Engineer: The target is hydroxyacylglutathione hydrolase GloC from Candidatus Acetothermia bacterium, possibly just one domain of it.

Target sequence: MVFQVLETPGHTPGSVTFKSGGMLFTGDTLFAGSCGRTDFPGGDWRAMLASLKRLYELPGEFKVYPGHEWTTTLGDERRTNCFMRQALDEA

Starting nanobody, numbered sequentially along the chain: EVQLVESGGGLVQPGGSLRLSCTASGMISKYYAMGWYRQAPGNQRELAATISSRDYTFYADSVKGRFTISRDKNTVYLQMNSLKPEDTAVYYCHLNPIGGGRYNERYWGQGTQVTVSS

Folding the sequences together gives this model.
């Protein structure tokens, strides 16, 4: 299995998302209906918004596996996730 | 822990209006989304509208232009205008804080019935 690494800072400066086939492993960046906290040291809300926009703009559909067990799809999150919508407007 | 208290459902004629409210107490996150999902008999629960703590909104296509979601501190309101029989459902308030999935802090209200019928 081959993983592409996407830099998706925001929760930490070093946060990444792994992409493989039709799957995204989003760690603490994108959650179902939510996103990662940025209020700990090293967190950065503007970076999170930029990272969410990067994920939004990926071509195609992906099953999303966050760092927890709540799975979703990128299509659903593009449609419904207010934090991704904020990212389109403000990032 | 967070508690969600919903109100505002009822029976209304087609074309009528209702206003739902949901108050969250015990909130611990600076960033979150709140809103309503709805479930008609025999259907899956679907998202109707959400608003974030930064006032970003989403509306399902089926309610755009007729429903307006708004927020005042810990209370979220759904103004439902031009109601149709197809809007008949139980409406569930939902809160999803940032980091929520990590802490399994997804919260649901008990639901309020909205019935649109002549």
């Amino acid at each position: 299995m081959v993983f592409q690494v996407l830099e998706t800072p925001g929760h930490t400066p070093g946060s990444v998302t792994f992409k493989s086939g039709g799957m995204l492993f989003t760690g603490d960046t994108l959650f179902a209906g939510s996103c990662g906290r940025t209020d700990f040291p090293g967190g950065d809300w503007r970076a999170m918004l930029a990272s969410l926009k990067r994920l939004y703009e990926l071509p195609g559909e992906f099953k999303v596996y966050p760092g927890h067990e709540w799975t979703t799809t990128l299509g659903d999150e593009r449609r419904t996730n207010c934090f991704m919508r904020q990212a389109l407007d403000e990032a | 822990e967070v508690q969600l208290v919903e109100s505002g459902g009822g029976l209304v004629q087609p074309g009528g209006s209702l206003r739902l409210s949901c108050t969250a107490s015990g909130m611990i996150s600076k960033y979150y989304a709140m809103g309503w999902y709805r479930q008609a008999p025999g259907n899956q629960r679907e998202l109707a509208a959400t608003i974030s703590s930064r006032d970003y909104t989403f509306y399902a296509d089926s309610v755009k232009g007729r429903f307006t979601i708004s927020r005042d501190k810990n209370t979220v309101y759904l103004q439902m205008n031009s109601l149709k029989p197809e809007d008949t459902a139980v409406y569930y308030c939902h809160l999803n804080p940032i980091g929520g999935g990590r802490y399994n802090e997804r919260y649901w209200g008990q639901g309020t019935q909205v019935t649109v019928s002549s």

Analyst: Every structure and binding outcome here is a computed prediction, with nothing measured in an assay.

Engineer: Does Y31K, in the binder's CDR1, compromise recognition of the target?

Analyst: No, predicted recognition improves. The tyrosine only grazes target W45 and F83, whereas the lysine rests against W45. Its long, flexible chain may fit along the tryptophan ring more easily. This variant becomes the current lead.

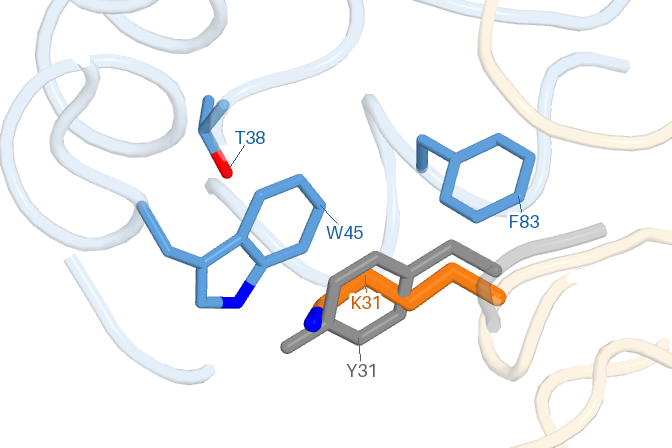
Y31K near target W45 and F83, with the old side chain gray, the new one orange and target residues blue. Only one of the repeated predictions is pictured each time, with dashes for its possible hydrogen bonds; the text counts only contacts that most of the models share.

Engineer: Is the interaction likely to be reinforced by Y56L in CDR2 with G99V in CDR3?

Analyst: No, likely badly undermined, and the variant cannot be placed reliably on the target. In the current lead, binder Y56 lies against target C82, R85, Q86 and D89 and hydrogen-bonds to D89 and E90, which a leucine side chain cannot do. Binder G99 makes a backbone hydrogen bond with target C35, where valine might crowd the fit. Either swap could be responsible.

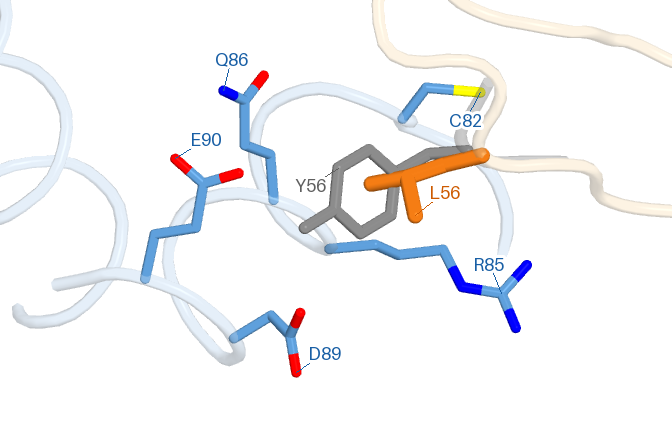
Y56L laid onto the earlier pose, beside target C82, R85, Q86, D89 and E90.

Engineer: Is reverting with K31Y, together with I98G in CDR3, a favourable change?

Analyst: No, strongly unfavourable in the prediction. The restored tyrosine touches target W45, but glycine only skims C35, R37 and F83, which the isoleucine nestles against. Binder R102 also loses its salt bridge to target D28. The reversal undoes an earlier gain, and removing the hydrophobic side chain at 98 probably adds to the cost.

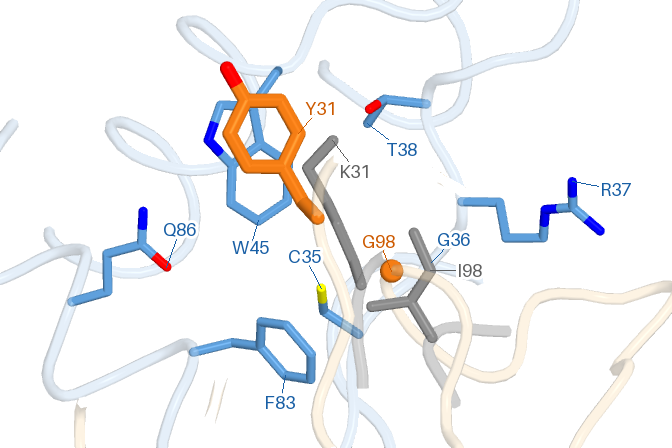
I98G and K31Y, with target C35, R37, W45 and F83.

Engineer: Does R54Y in CDR2 help or hurt?

Analyst: Neither, as modelled. The arginine touches target Q86 and forms a salt bridge with E90, while the tyrosine leans on W45 and F83 instead. Binder T50, S52 and Y56 gain contacts along the target's C82 to R85 stretch, but K31 leaves target W45, F58 leaves T80, and Y56 loses its bond to E90. The trade seems to even out, and the current lead stays.

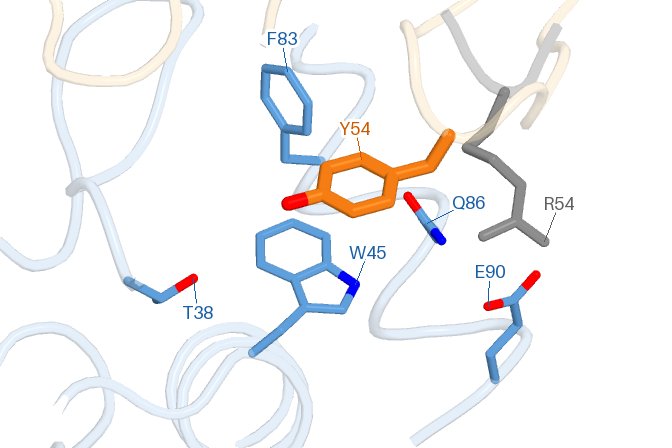
R54Y among target W45, F83, Q86 and E90.

Engineer: Briefly: R54P and Y56L in CDR2, R102Q in CDR3, and binding?

Analyst: They are predicted to impair it severely, leaving no dependable binding geometry. The swaps remove the side chains that bond to target D28, D89 and E90, and proline may distort CDR2. Both variants with Y56L fare very poorly, which casts suspicion on it without isolating it.

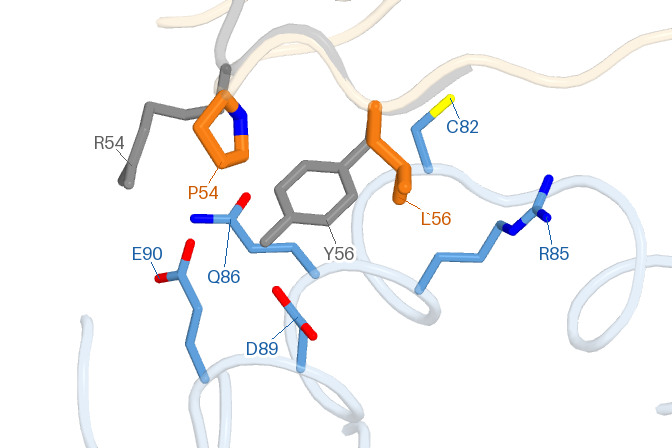
Y56L and R54P laid onto the earlier pose, near target R85, Q86, D89 and E90.

Engineer: Do R54S and the CDR3 swap G100R compromise recognition?

Analyst: Yes, predicted recognition is heavily compromised. Serine gives up the salt bridge to target E90 and hardly reaches Q86. At binder position 100, glycine's faint contacts give way to an arginine that meets target F31 and E69 and pairs with D28. Binder R102 loses that same partner and Y56 loses its bond to E90, though I98 gains target W45 and N104 gains E69. The new salt bridge may merely replace an old one, and the blame cannot be divided.

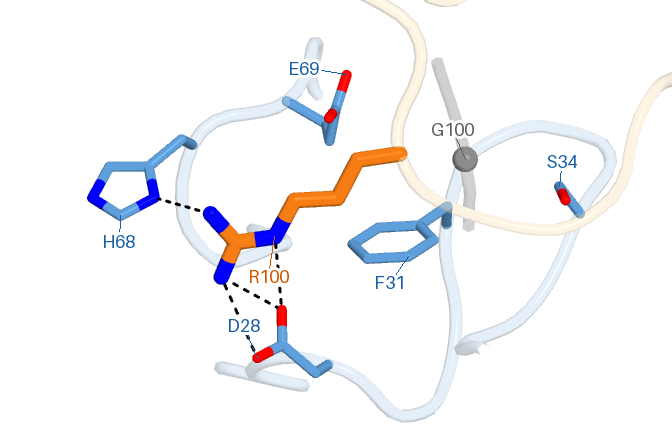
G100R with target D28, F31, H68 and E69.

Engineer: Is the interaction likely to be reinforced by R54K with T57V, both in CDR2?

Analyst: No, likely left as is. Lysine keeps the contact with target Q86 but drops the E90 salt bridge. Binder position 57 bonds to target R85 through its backbone, so valine serves too. Binder Y103 gains target W70, while R102 loses D28. Neither salt bridge looks essential, and neither swap is kept.

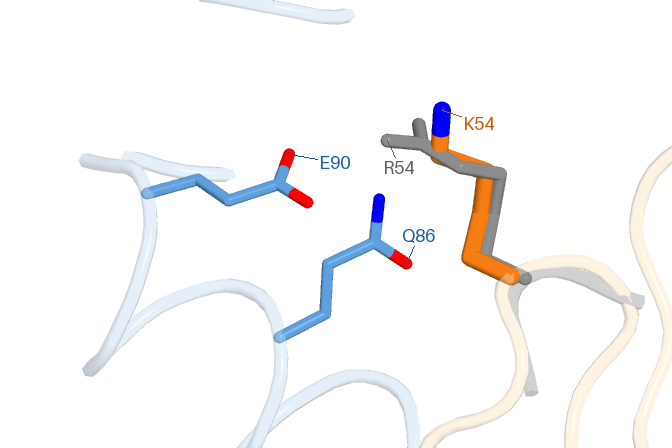
R54K beside target Q86 and E90.

Engineer: Is Y32F in CDR1 a favourable change?

Analyst: Neutral by prediction, so it is not adopted. Either ring only brushes target F83, and the hydroxyl appears to contribute little.

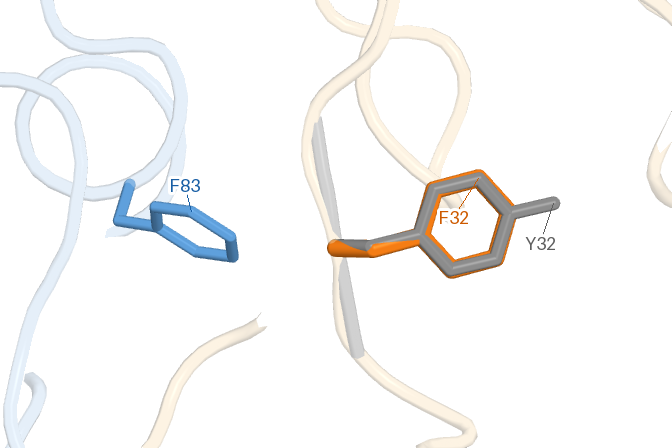
Y32F near target F83.

Engineer: Does N96D in CDR3 help or hurt?

Analyst: It hurts greatly in the prediction, and no convincing complex emerges. Binder N96 hydrogen-bonds to the backbone of target G33. Aspartate has nearly the same shape, but lacks the amide's hydrogen donor and adds a negative charge. That probably suits the backbone carbonyls of this loop poorly.

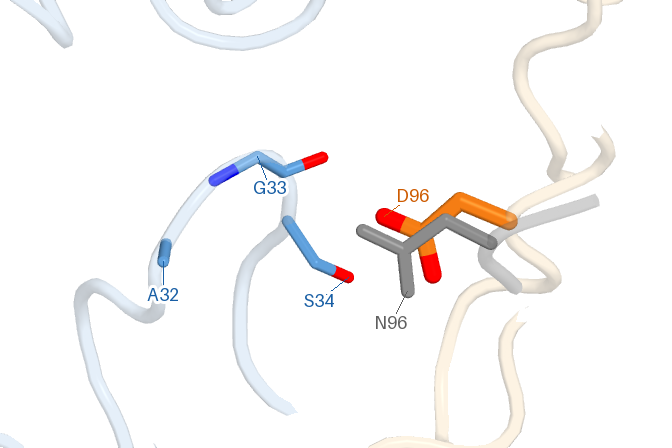
N96D beside target A32, G33 and S34.

Engineer: Briefly: F58Y in CDR2, I98P and R106Q in CDR3, and binding?

Analyst: They sharply impair predicted binding, and the binder's position becomes uncertain. In the current lead, F58 rests on target R79 and T80, I98 sits against C35, R37 and F83, and R106 bonds to the A32 backbone and touches W70. With all three altered, the cause cannot be assigned.

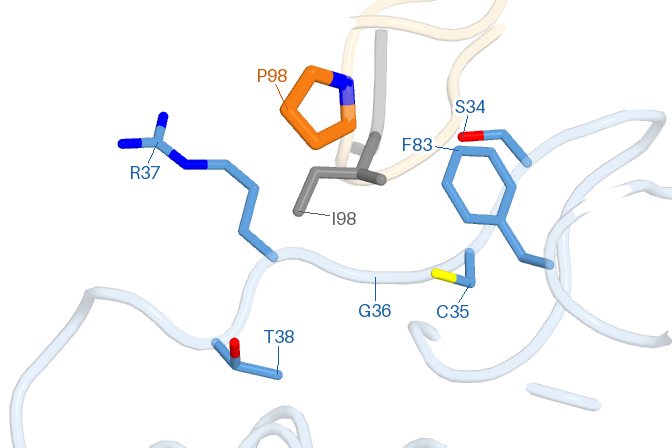
I98P laid onto the earlier pose, with target C35, R37 and F83.

Engineer: Does I98P alone compromise recognition?

Analyst: Yes, predicted recognition is compromised, though less than with the triple swap. Proline still meets target C35, R37 and F83. Binder R102 loses its salt bridge to target D28, but that loss is tolerated elsewhere, so the contacts explain little. Proline may constrain the backbone beside binder P97 and G99, which both bond to the target's loop.

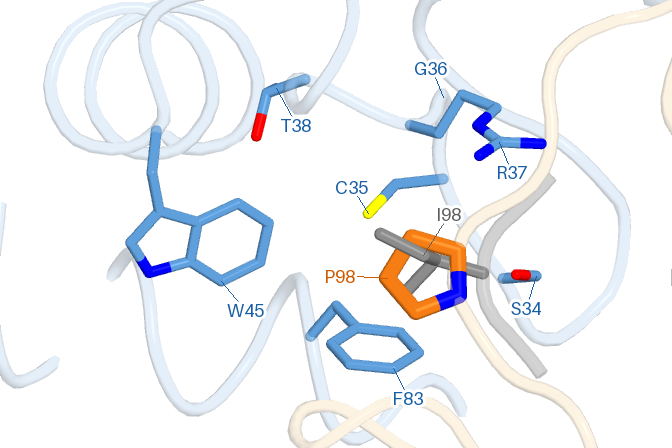
I98P against target C35, R37 and F83.

Engineer: Is the interaction likely to be reinforced by T50A in CDR2?

Analyst: No, likely much undermined, with no trustworthy placement on the target. Binder T50 makes only glancing contact with target T80 and C82, which does not explain so large a loss. It may help hold the binder's own surface in shape.

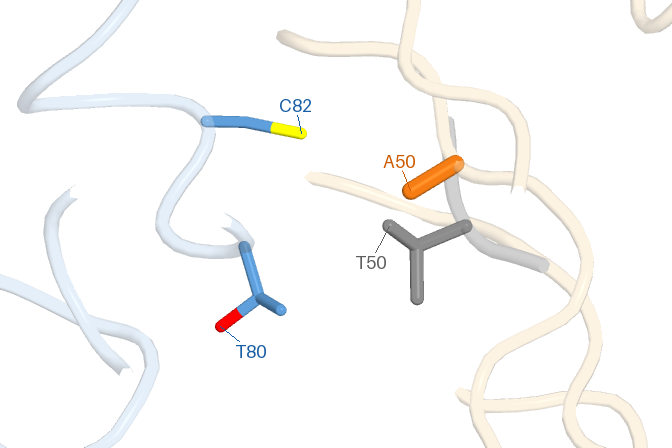
T50A near target T80 and C82.

Engineer: Is R106Y in CDR3 a favourable change?

Analyst: It is predicted to be neither favourable nor harmful. Tyrosine, like arginine, bonds to the backbone of target A32 and lies against W70. Reach and hydrogen bonding seem to matter more here than charge. The current lead keeps its arginine.

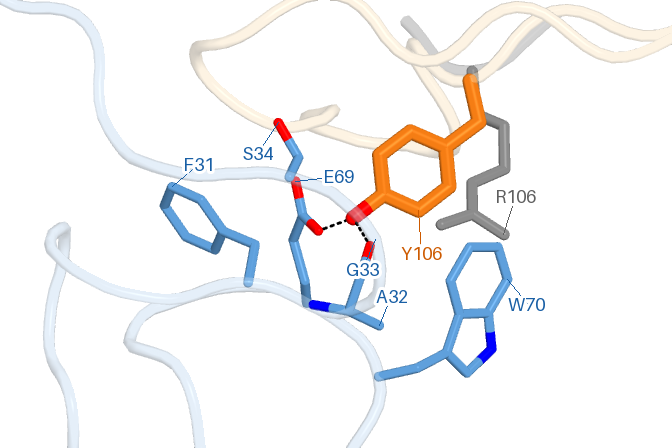
R106Y with target A32 and W70.

Engineer: Does T57Q in CDR2, with G99R and R106T in CDR3, help or hurt?

Analyst: It is predicted to hurt badly, and the complex is too uncertain to read. Glutamine could in principle keep the backbone bond to target R85. Arginine adds bulk where binder G99 meets target C35, and threonine may be too short to reach A32 and W70. Both variants replacing G99 fall far behind, but each carries other swaps.

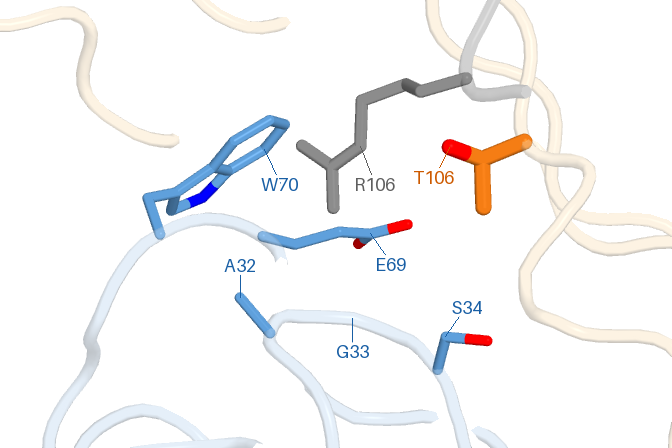
R106T near target A32 and W70.

Engineer: Briefly: S52N and F58Y in CDR2, I98V in CDR3, and binding?

Analyst: They improve predicted binding. Serine at binder position 52 touches target C82, while asparagine also reaches F83 and hydrogen-bonds to Q86. Binder Y58 keeps target R79 and T80, and V98 keeps C35, R37 and F83. The asparagine's added contacts are a plausible cause, though no variant isolates it. All three swaps enter the current lead.

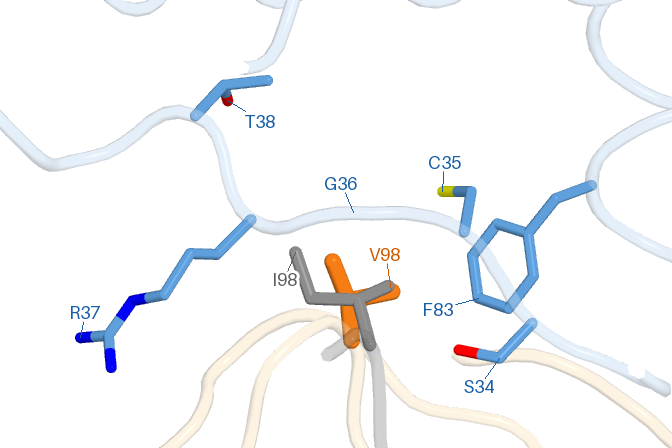
I98V against target C35, R37 and F83.

Engineer: Does V98R compromise recognition?

Analyst: Yes, predicted recognition is severely compromised, and the binder finds no well-defined position. Valine fits against target C35, R37 and F83. Arginine is probably too long for that spot, and would bring a positive charge close to target R37.

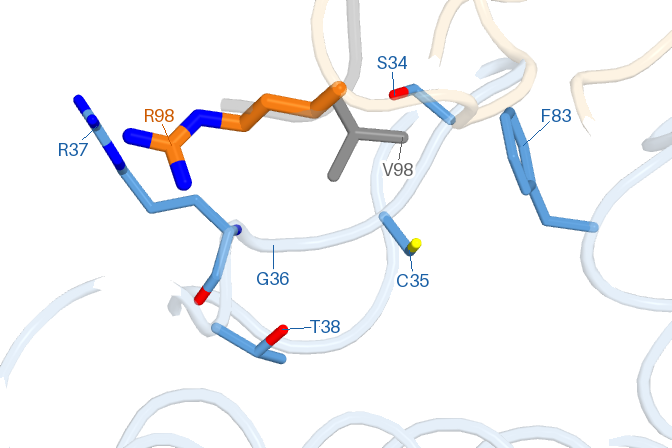
V98R laid onto the earlier pose, with target C35, R37 and F83.

Engineer: Is the interaction likely to be reinforced by R54Y, now paired with E105L in CDR3?

Analyst: Yes, likely reinforced, and both swaps are kept. Tyrosine gives up the salt bridge to target E90, but keeps Q86 and both rests against and hydrogen-bonds to W45. Neither residue at binder position 105 has a steady target contact. R54Y alone is neutral in the earlier setting, so the gain could reflect its new neighbours, an indirect effect of E105L, or both.

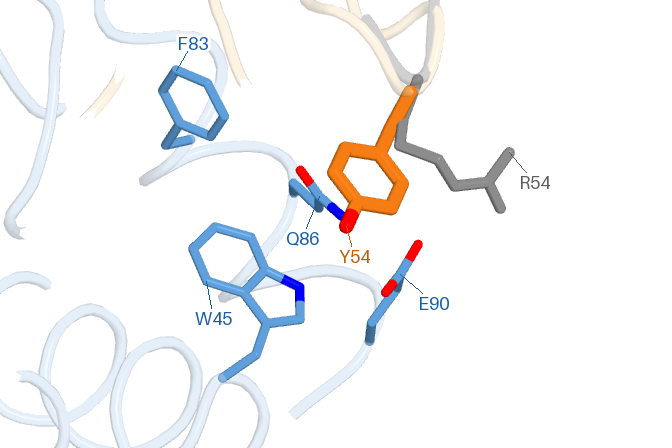
R54Y with target W45, F83, Q86 and E90.

Engineer: Which design comes out best overall?

Analyst: That last variant, carrying Y31K, S52N, R54Y, F58Y, I98V and E105L. Its interface is modelled with confidence, and its predicted binding is far better than the starting nanobody's.

Final sequence: EVQLVESGGGLVQPGGSLRLSCTASGMISKKYAMGWYRQAPGNQRELAATINSYDYTYYADSVKGRFTISRDKNTVYLQMNSLKPEDTAVYYCHLNPVGGGRYNLRYWGQGTQVTVSS

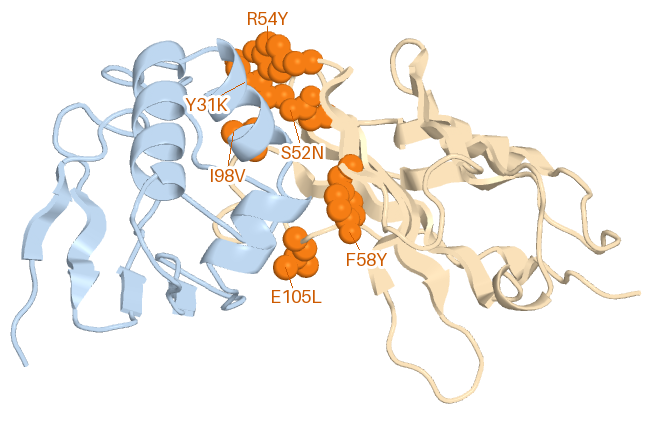
The final complex, with the target pale blue, the binder pale orange and side chains that differ from the start as orange spheres.

Engineer: What does this target want from a binder?

Analyst: The predictions favour a close fit to the target's A32 to R37 loop and its R79 to E90 helical face. Along the loop, that means a neutral amide at binder 96, the backbone bonds of P97 and G99, and a branched hydrophobic side chain, isoleucine or valine, at 98.

On the helical face, they favour keeping binder T50, a tyrosine at 56 for target D89 and E90, the backbone bond from 57 to target R85, and an aromatic ring at 58 over R79 and T80. Binder N52 adds a bond to target Q86. Target W45 suits lysine at binder 31 and, in the final setting, tyrosine at 54. Binder 32 and 106 each tolerate the one swap tried alone, and the salt bridges from 54 and 102 appear dispensable.

The predictions argue against aspartate at binder 96, alanine at 50, and proline or arginine at 98. Glycine at 98, leucine at 56 and larger residues at 99 or 100 also look risky, though that evidence comes only from combined swaps.